# Fitting a minibinder to a carboxymuconolactone decarboxylase-like protein

How do you cover a greasy patch when there are charges all around it? That is the problem posed by our target, a bacterial carboxymuconolactone decarboxylase-like domain-containing protein. Its mostly helical site sets tyrosines, leucines and methionines beside lysines and carboxylates, so a binder has to push water off the former without leaving the latter buried and unpaired.

Here is the target: MNYAKISPKIMNPLYKCYDEIQKCELDQSLILLVEMRTSQINGCAYCCRLHAEMGRKLGIEEEKLDKLPGWFNSRIYNQKEVLALEWCEALTIGLRDKDLNDLRERLEELFSEKELVDLTSAISVMNALNRMAISIGDHS

And here is our starting minibinder, 69 residues long: GSYELSPKLRERIEAALEAAEEEEDFSFEFVMAVAILRYYAKKGKSVESDEELEDLIDAVANNDFEDDQ

In silico complex, binder last:
Amino acid sequence: MNYAKISPKIMNPLYKCYDEIQKCELDQSLILLVEMRTSQINGCAYCCRLHAEMGRKLGIEEEKLDKLPGWFNSRIYNQKEVLALEWCEALTIGLRDKDLNDLRERLEELFSEKELVDLTSAISVMNALNRMAISIGDHS
Amino acid sequence: GSYELSPKLRERIEAALEAAEEEEDFSFEFVMAVAILRYYAKKGKSVESDEELEDLIDAVANNDFEDDQ
Repeated sequence: MNYAKISPKIMNPLYKCYDEIQKCELDQSLILLVEMRTSQINGCAYCCRLHAEMGRKLGIEEEKLDKLPGWFNSRIYNQKEVLALEWCEALTIGLRDKDLNDLRERLEELFSEKELVDLTSAISVMNALNRMAISIGDHS
Repeated sequence: GSYELSPKLRERIEAALEAAEEEEDFSFEFVMAVAILRYYAKKGKSVESDEELEDLIDAVANNDFEDDQ
């Protein structure tokens, strides 16, 4: 179903939140990698396609995009990227069963409080958009 | 890094967002396209205008994202 047209009063604020995340000071290439990885984890083929197209237009190295499904065994991601990818994994897969304290402390060493809120928000919003698309969306 | 947005592109982005808000006509395709244009504007990229980029600017300006669902 076209849920954005059916319920714009609920969906529009969510899309506006997505736009605000793209305006924040956190590195936008980092946000894209995290959003794309979150979409891969959730199996949102539509979101994966859109983020892959966006990543190529933003000039992110093709190897970083291609290796993202196996990021944990790759050496091409910098320290901030590795922690952000660990964070999106932890927040997306089995969250109720995770002890986040150690990972959060490691993130706090590299990200300011505002950056960590913005990163966590980006992951949270992407999960919400993934869920809408894969559950009641009509995109392939 | 902080980059200055191109004044014209920034104005077009904000006008498109304002119109989408007034018409209650957001979509994910629209906000993704806006995100791409924000990135180009922030980078200050001296990119040769290409047909794909110009088409994206026009699509955002008109909010022309087909969704036949």

Every structure and binding effect we discuss is inferred by computation, and none is measured. Each step makes one or more swaps in the current lead, meaning the best design so far.

## The binder's second helix

We begin with E21->M/F28->Y/I36->H, and the modelled interface deteriorates. In the starting design, binder E21, on the first helix, pairs with target K16. On the second helix, F28 nestles among target Y15, Y18, C47, L50, M126 and L129, while I36 rests against target M54 and K57. The variant cannot be placed reliably. Losing a charge pair or adding polarity at nonpolar contacts could each be responsible.

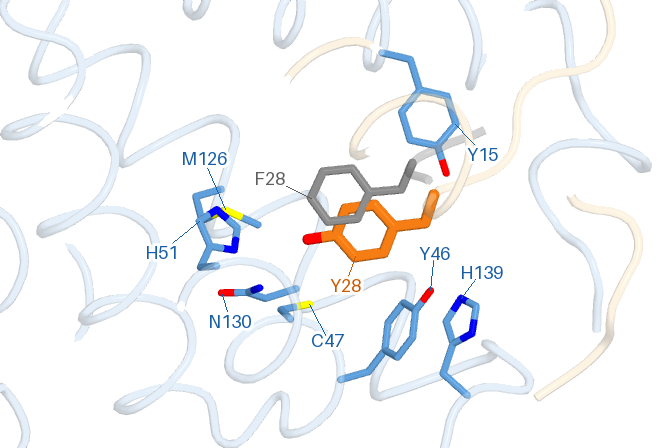
Binder F28->Y is shown near target Y15, C47 and M126, with the old side chain gray, the new one orange and target residues blue. Only one of the repeated predictions is pictured each time, with dashes for its possible hydrogen bonds; the discussion ignores those that don't recur across predictions.

Next comes E29->F/K42->W/Q69->H, which is predicted to be strongly deleterious. Before the swaps, binder E29 hydrogen-bonds to target Y46, binder K42 does the same with the backbone of target C24, and the terminal Q69 lies against target N2. Afterwards, no dependable arrangement emerges. Bulky rings may be poor substitutes for those polar groups, though we cannot separate their effects.

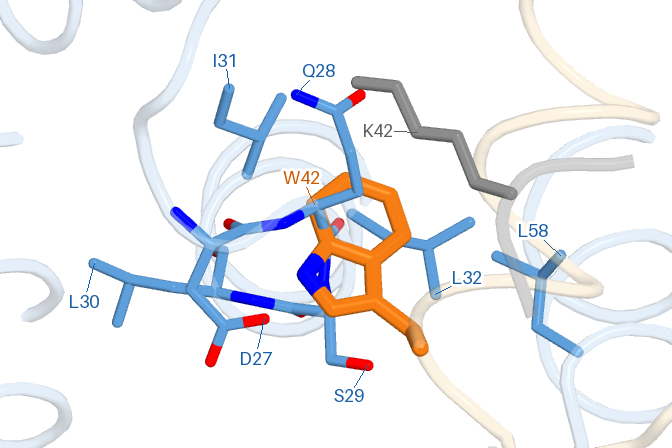
Binder K42->W is overlaid on the earlier design's pose, near target D27, Q28 and L58.

With R38->K alone, the modelled interaction gets much weaker. Binder R38 forms a salt bridge with target D19 and lies along target K23, despite their like charges. Lysine keeps the positive charge, yet the binder's placement becomes uncertain. Arginine's longer reach and broad guanidinium group probably matter for engaging D19.

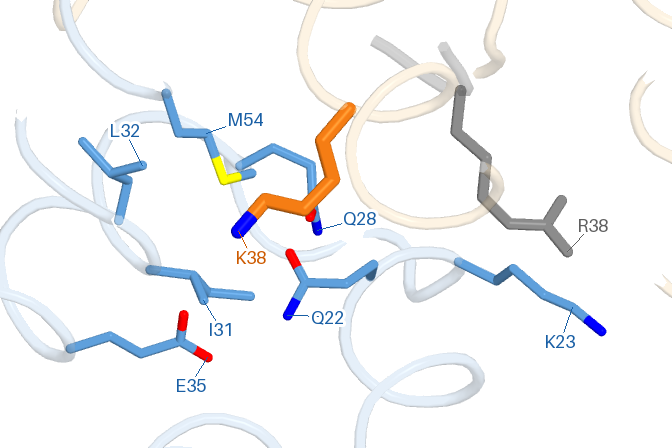
Binder R38->K is laid onto the earlier pose, beside target Q22 and K23.

Now take F28->M/A35->R: the modelled interface improves. Binder M28 keeps target Y15, Y18 and L129, a smaller footprint than the ring had. Binder R35 retains alanine's contacts with target Q22 and M54, adding a hydrogen bond to target Y18 and a salt bridge with target E35.

Elsewhere, binder E21 gains a pairing with target K23 but approaches the like-charged D19, and binder L17 loses its contact with that aspartate. The arginine's new partners offer a plausible explanation for the gain, but neither swap is tested alone. Both go into the current lead.

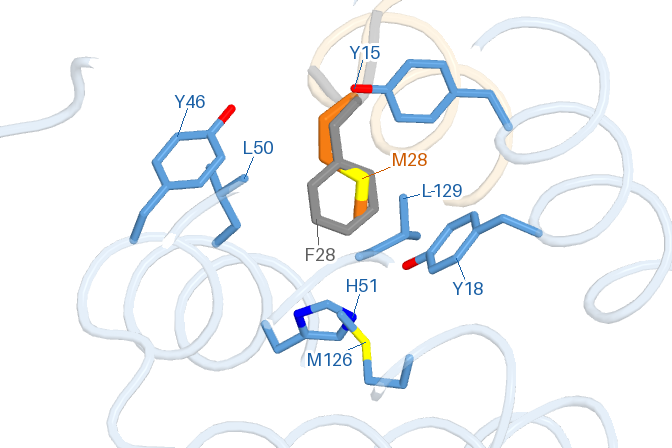
Binder F28->M appears among target Y15, Y18, L50 and L129.

The swap R38->P is predicted to be highly deleterious. Proline cannot reproduce arginine's salt bridge with target D19, and it lacks the backbone NH that a helix uses to hold its shape. With no trustworthy placement to inspect, we can only suspect both costs.

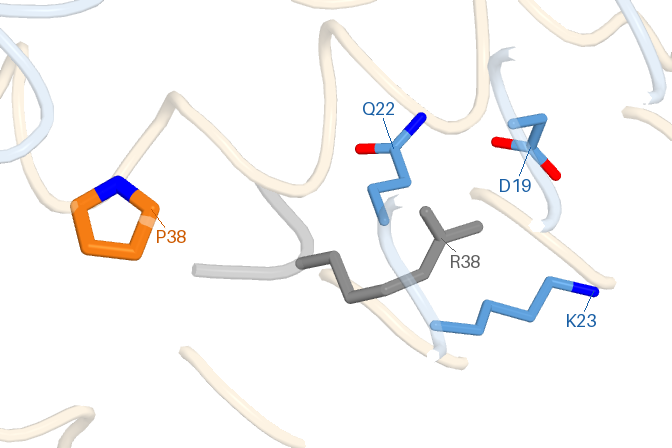
Binder R38->P is superimposed on the earlier pose, with target D19, Q22 and K23.

## The loop leading into the second helix

When we make S27->W, the modelled interface deteriorates sharply. This binder loop serine only grazes target Y15, and the tryptophan variant has no well-defined position on the target. Perhaps the large ring does not fit, or the loop needs serine to turn into the helix. A light contact does not guarantee spare room.

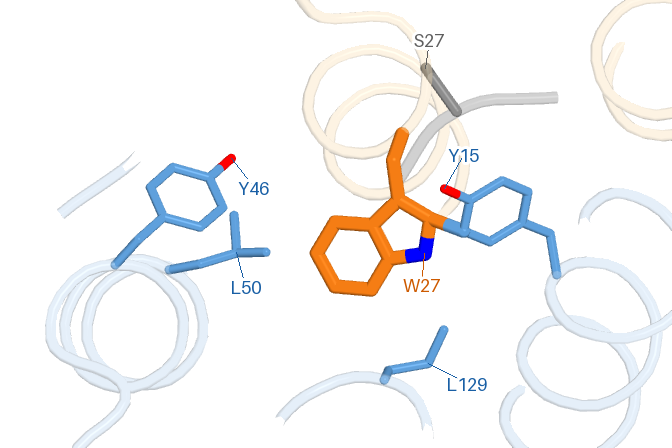
Binder S27->W is shown with target Y15, Y46, L50 and L129.

F26->K/E29->M/R38->K makes the modelled interaction weaker. Binder F26 lies against target N12, Y15 and K16, with a backbone hydrogen bond to N12, whereas lysine keeps only Y15. Binder M29 exchanges a hydrogen bond to target Y46 for packing against L50. And binder K38 loses the bridge to target D19 while staying near the positive K23. That fits our earlier reading of arginine, although the other swaps may contribute.

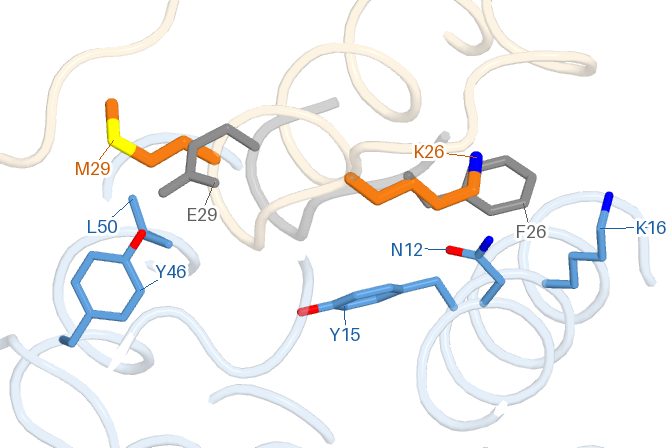
Binder F26->K/E29->M appears with target N12, Y15, K16, Y46 and L50.

## The middle and far end of the second helix

With Y40->E, the modelled interaction gets far weaker. In the current lead, binder Y40 only brushes target K57. You might expect glutamate to pair with that lysine, but the variant cannot be positioned with confidence. So faint a contact does not explain so large a loss.

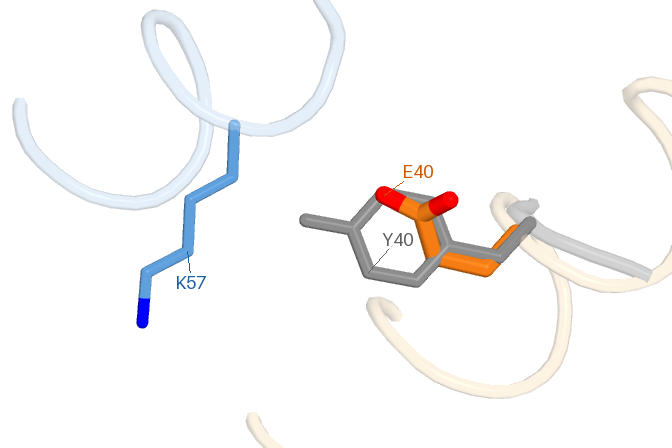
Binder Y40->E is drawn beside target K57.

The combination M32->L/V34->E/R35->N is predicted to be strongly deleterious. Beforehand, binder M32 sits among target Y18, L50, H51 and M54, binder V34 skims target D19, and binder R35 reaches target E35. The new complex is too uncertain to read. Asparagine cannot make that salt bridge, and a glutamate near D19 may be repelled, so there are several suspects.

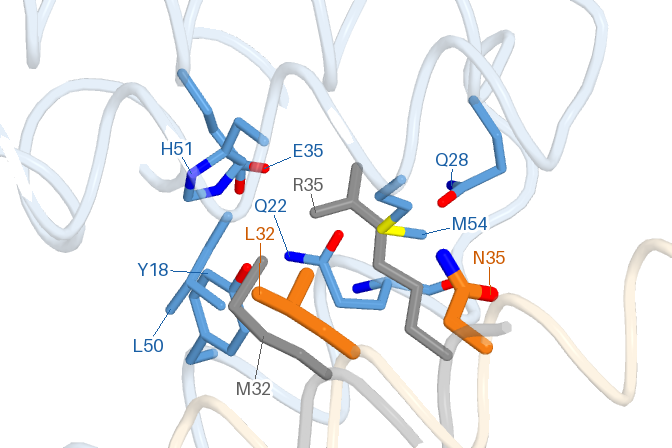
Binder M32->L/R35->N is shown among target Y18, Q22, E35 and M54.

Y39->F, our next step, is predicted to be neutral. The binder's ring still rests on target L58, but loses its hydrogen bond to that residue's backbone. The hydroxyl therefore seems to add little, perhaps because bonding to the target means giving up water. The current lead keeps tyrosine.

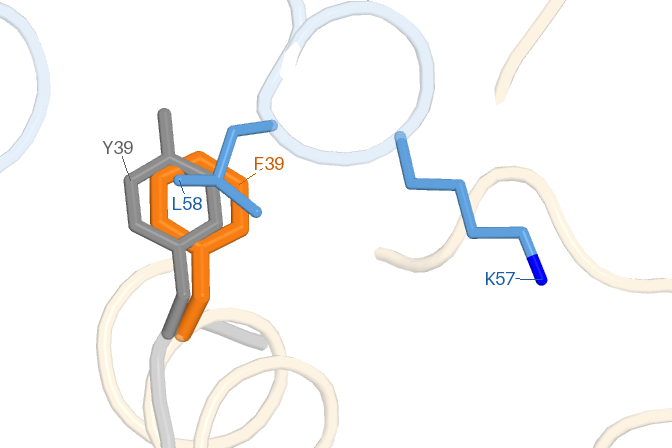
Binder Y39->F appears next to target K57 and L58.

## Along the target's helix from N12 to K23

After D25->E, the modelled interface is essentially unchanged. Either acid in this binder loop makes only glancing contact with target N12. The extra methylene appears to find nothing useful, and we keep aspartate.

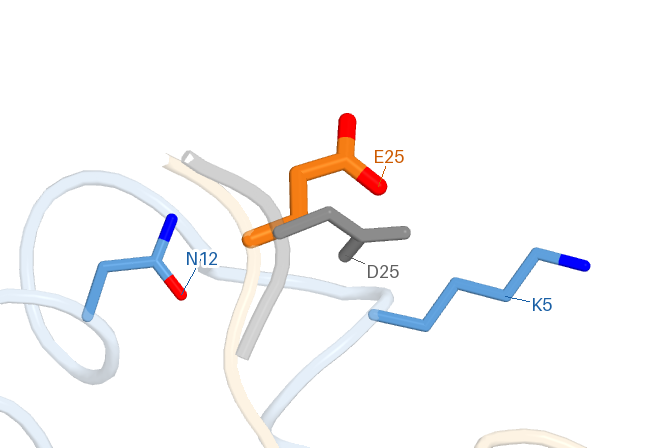
Binder D25->E is drawn with target K5 and N12.

Make the swap R35->I, and the modelled interface deteriorates severely. Binder R35 packs against target Q22 and M54 while its tip engages Y18 and E35. Isoleucine offers neither the hydrogen bond nor the charge, and its variant has no reliable placement. Because this swap stands alone, it supports a role for the long, charged side chain in the current lead.

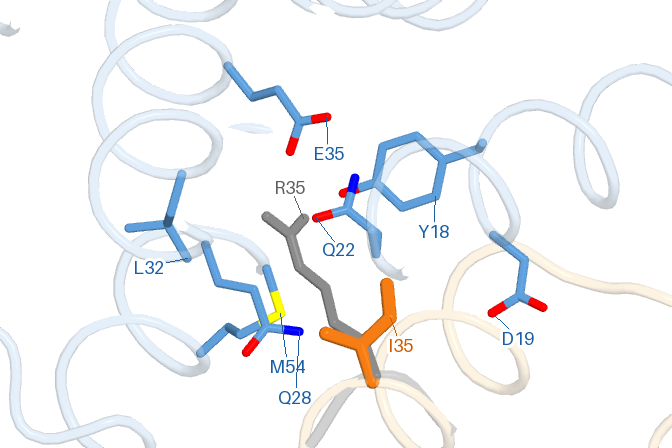
Binder R35->I is shown near target Y18, Q22, E35 and M54.

With F26->L, the modelled interaction gets stronger. The binder's loop keeps its backbone hydrogen bond to target N12 and its packing against N12 and Y15, while giving up K16. A lost contact hardly explains a gain. Leucine may simply fit more comfortably than the ring while staying nonpolar, unlike the lysine tried earlier. L26 joins the current lead.

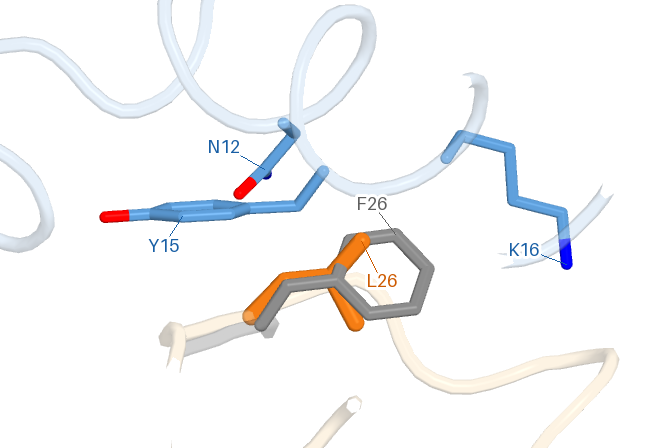
Binder F26->L appears beside target N12, Y15 and K16.

## The nonpolar patch and its rim

For M28->R/R35->N/R38->P, the modelled interaction becomes much weaker. This puts a charge where binder M28 meets target Y15, Y18, Y46 and L129, and removes the arginines that pair with target E35 and D19. No convincing arrangement results. Proline alone already carries a large predicted cost, so we learn little about the other swaps.

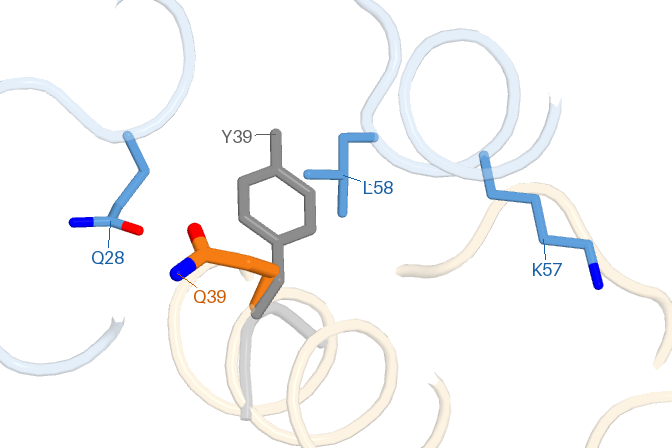
Binder Y39->Q is shown with target Q28, K57 and L58.



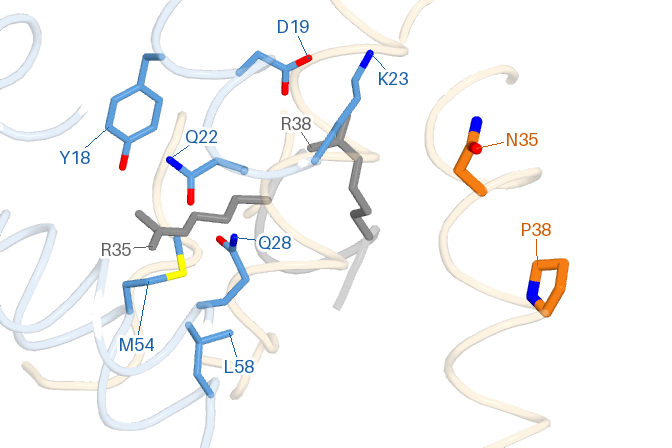
Binder R35->N/R38->P is overlaid on the earlier pose, near target Y18, D19, Q22 and K23.

The step E4->P/M32->G/E48->L is predicted to be beneficial. Binder position 4 has no lasting target contact in either form. In a binder loop, L48 replaces a salt bridge to target K57 with packing against it, a reminder that lysine has a hydrocarbon stem. Binder G32 gives up methionine's broad packing and only grazes target M54.

Meanwhile, binder M28 gains target C47 and L50, binder V31 shifts from target Y15 to D19, and binder R35 loses its hydrogen bond to target Y18. Glycine usually destabilizes a helix, but removing bulk may let this one settle differently. No swap is isolated, and all three enter the current lead.

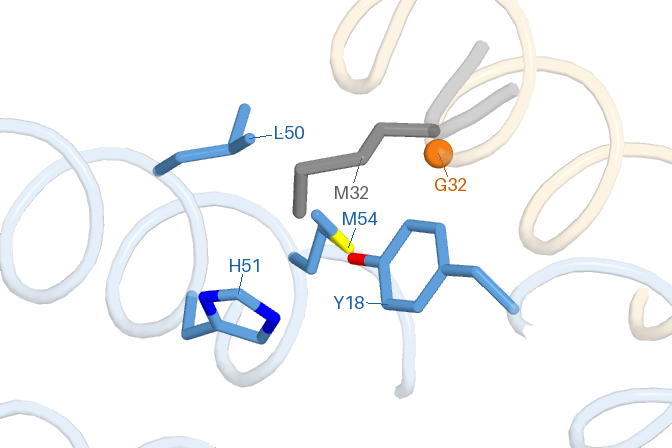
Binder M32->G is drawn among target Y18, L50, H51 and M54.

## The binder's tail

I36->V/D67->S/D68->N leaves the modelled interaction about as strong as before. The shorter binder V36 keeps target K57 but loses M54. In the tail, S67 turns a faint contact with target N2 into a backbone hydrogen bond. Binder N68 gives up aspartate's bonding and packing with target Y46 for a backbone hydrogen bond to target K5. These changes may be small or may cancel, and none is kept.

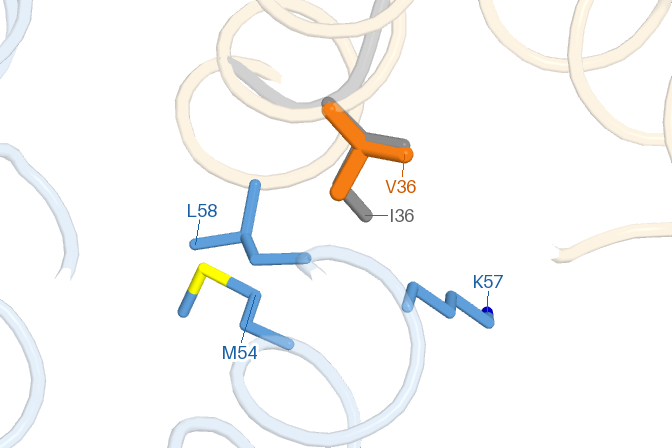
Binder I36->V appears with target M54, K57 and L58.

On its own, D67->S is predicted to be neutral. The binder's serine hydrogen-bonds to target N2, which aspartate scarcely reaches. A bond from a presumably mobile tail may barely repay the cost of holding it still, and the current lead stays as it is.

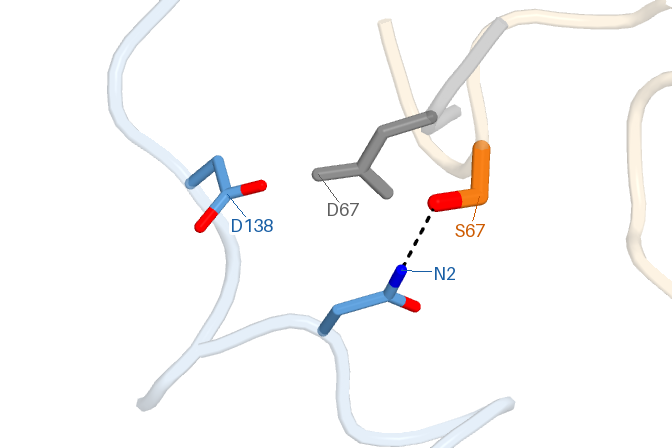
Binder D67->S is shown near target N2 and D138.

## The interface as a whole

The best design overall carries E4->P/F26->L/F28->M/M32->G/A35->R/E48->L. Its modelled interface improves greatly on the start and is predicted with confidence.

Its sequence is: GSYPLSPKLRERIEAALEAAEEEEDLSMEFVGAVRILRYYAKKGKSVLSDEELEDLIDAVANNDFEDDQ

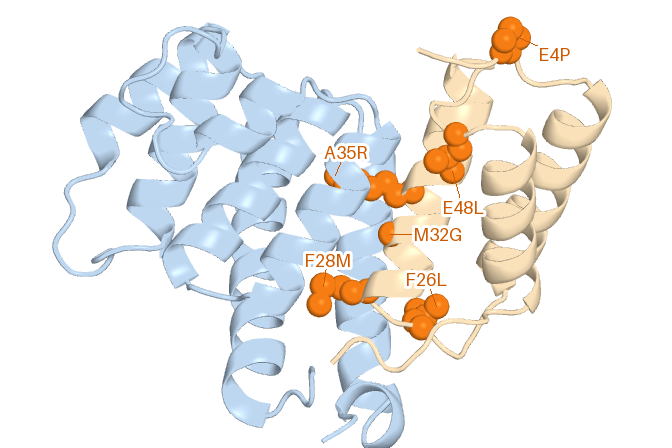
The whole final complex is shown with the target pale blue, the binder pale orange and side chains that differ from the start as orange spheres.

So what does this target want? The predictions favor moderately sized nonpolar side chains at the centre: binder L26 against target N12 and Y15, and binder M28 among target Y18, Y46, C47, L50 and L129. Beside them, they favor arginine at binder positions 35 and 38, reaching target E35 and D19.

At the rim, binder I36, Y40 and L48 gather around target K57. L48 and the tiny G32 are supported only as a set with P4. Binder position 39 accepts the substitutes that keep contact with target L58, and the tested tail swaps at 67 and 68 make little difference.

The predictions argue against replacing either arginine, even with lysine at 38, and against tryptophan at binder position 27 or glutamate at 40. They favor a close nonpolar fit flanked by well-placed charges, and give no assurance that extra bulk or another hydrogen bond will help.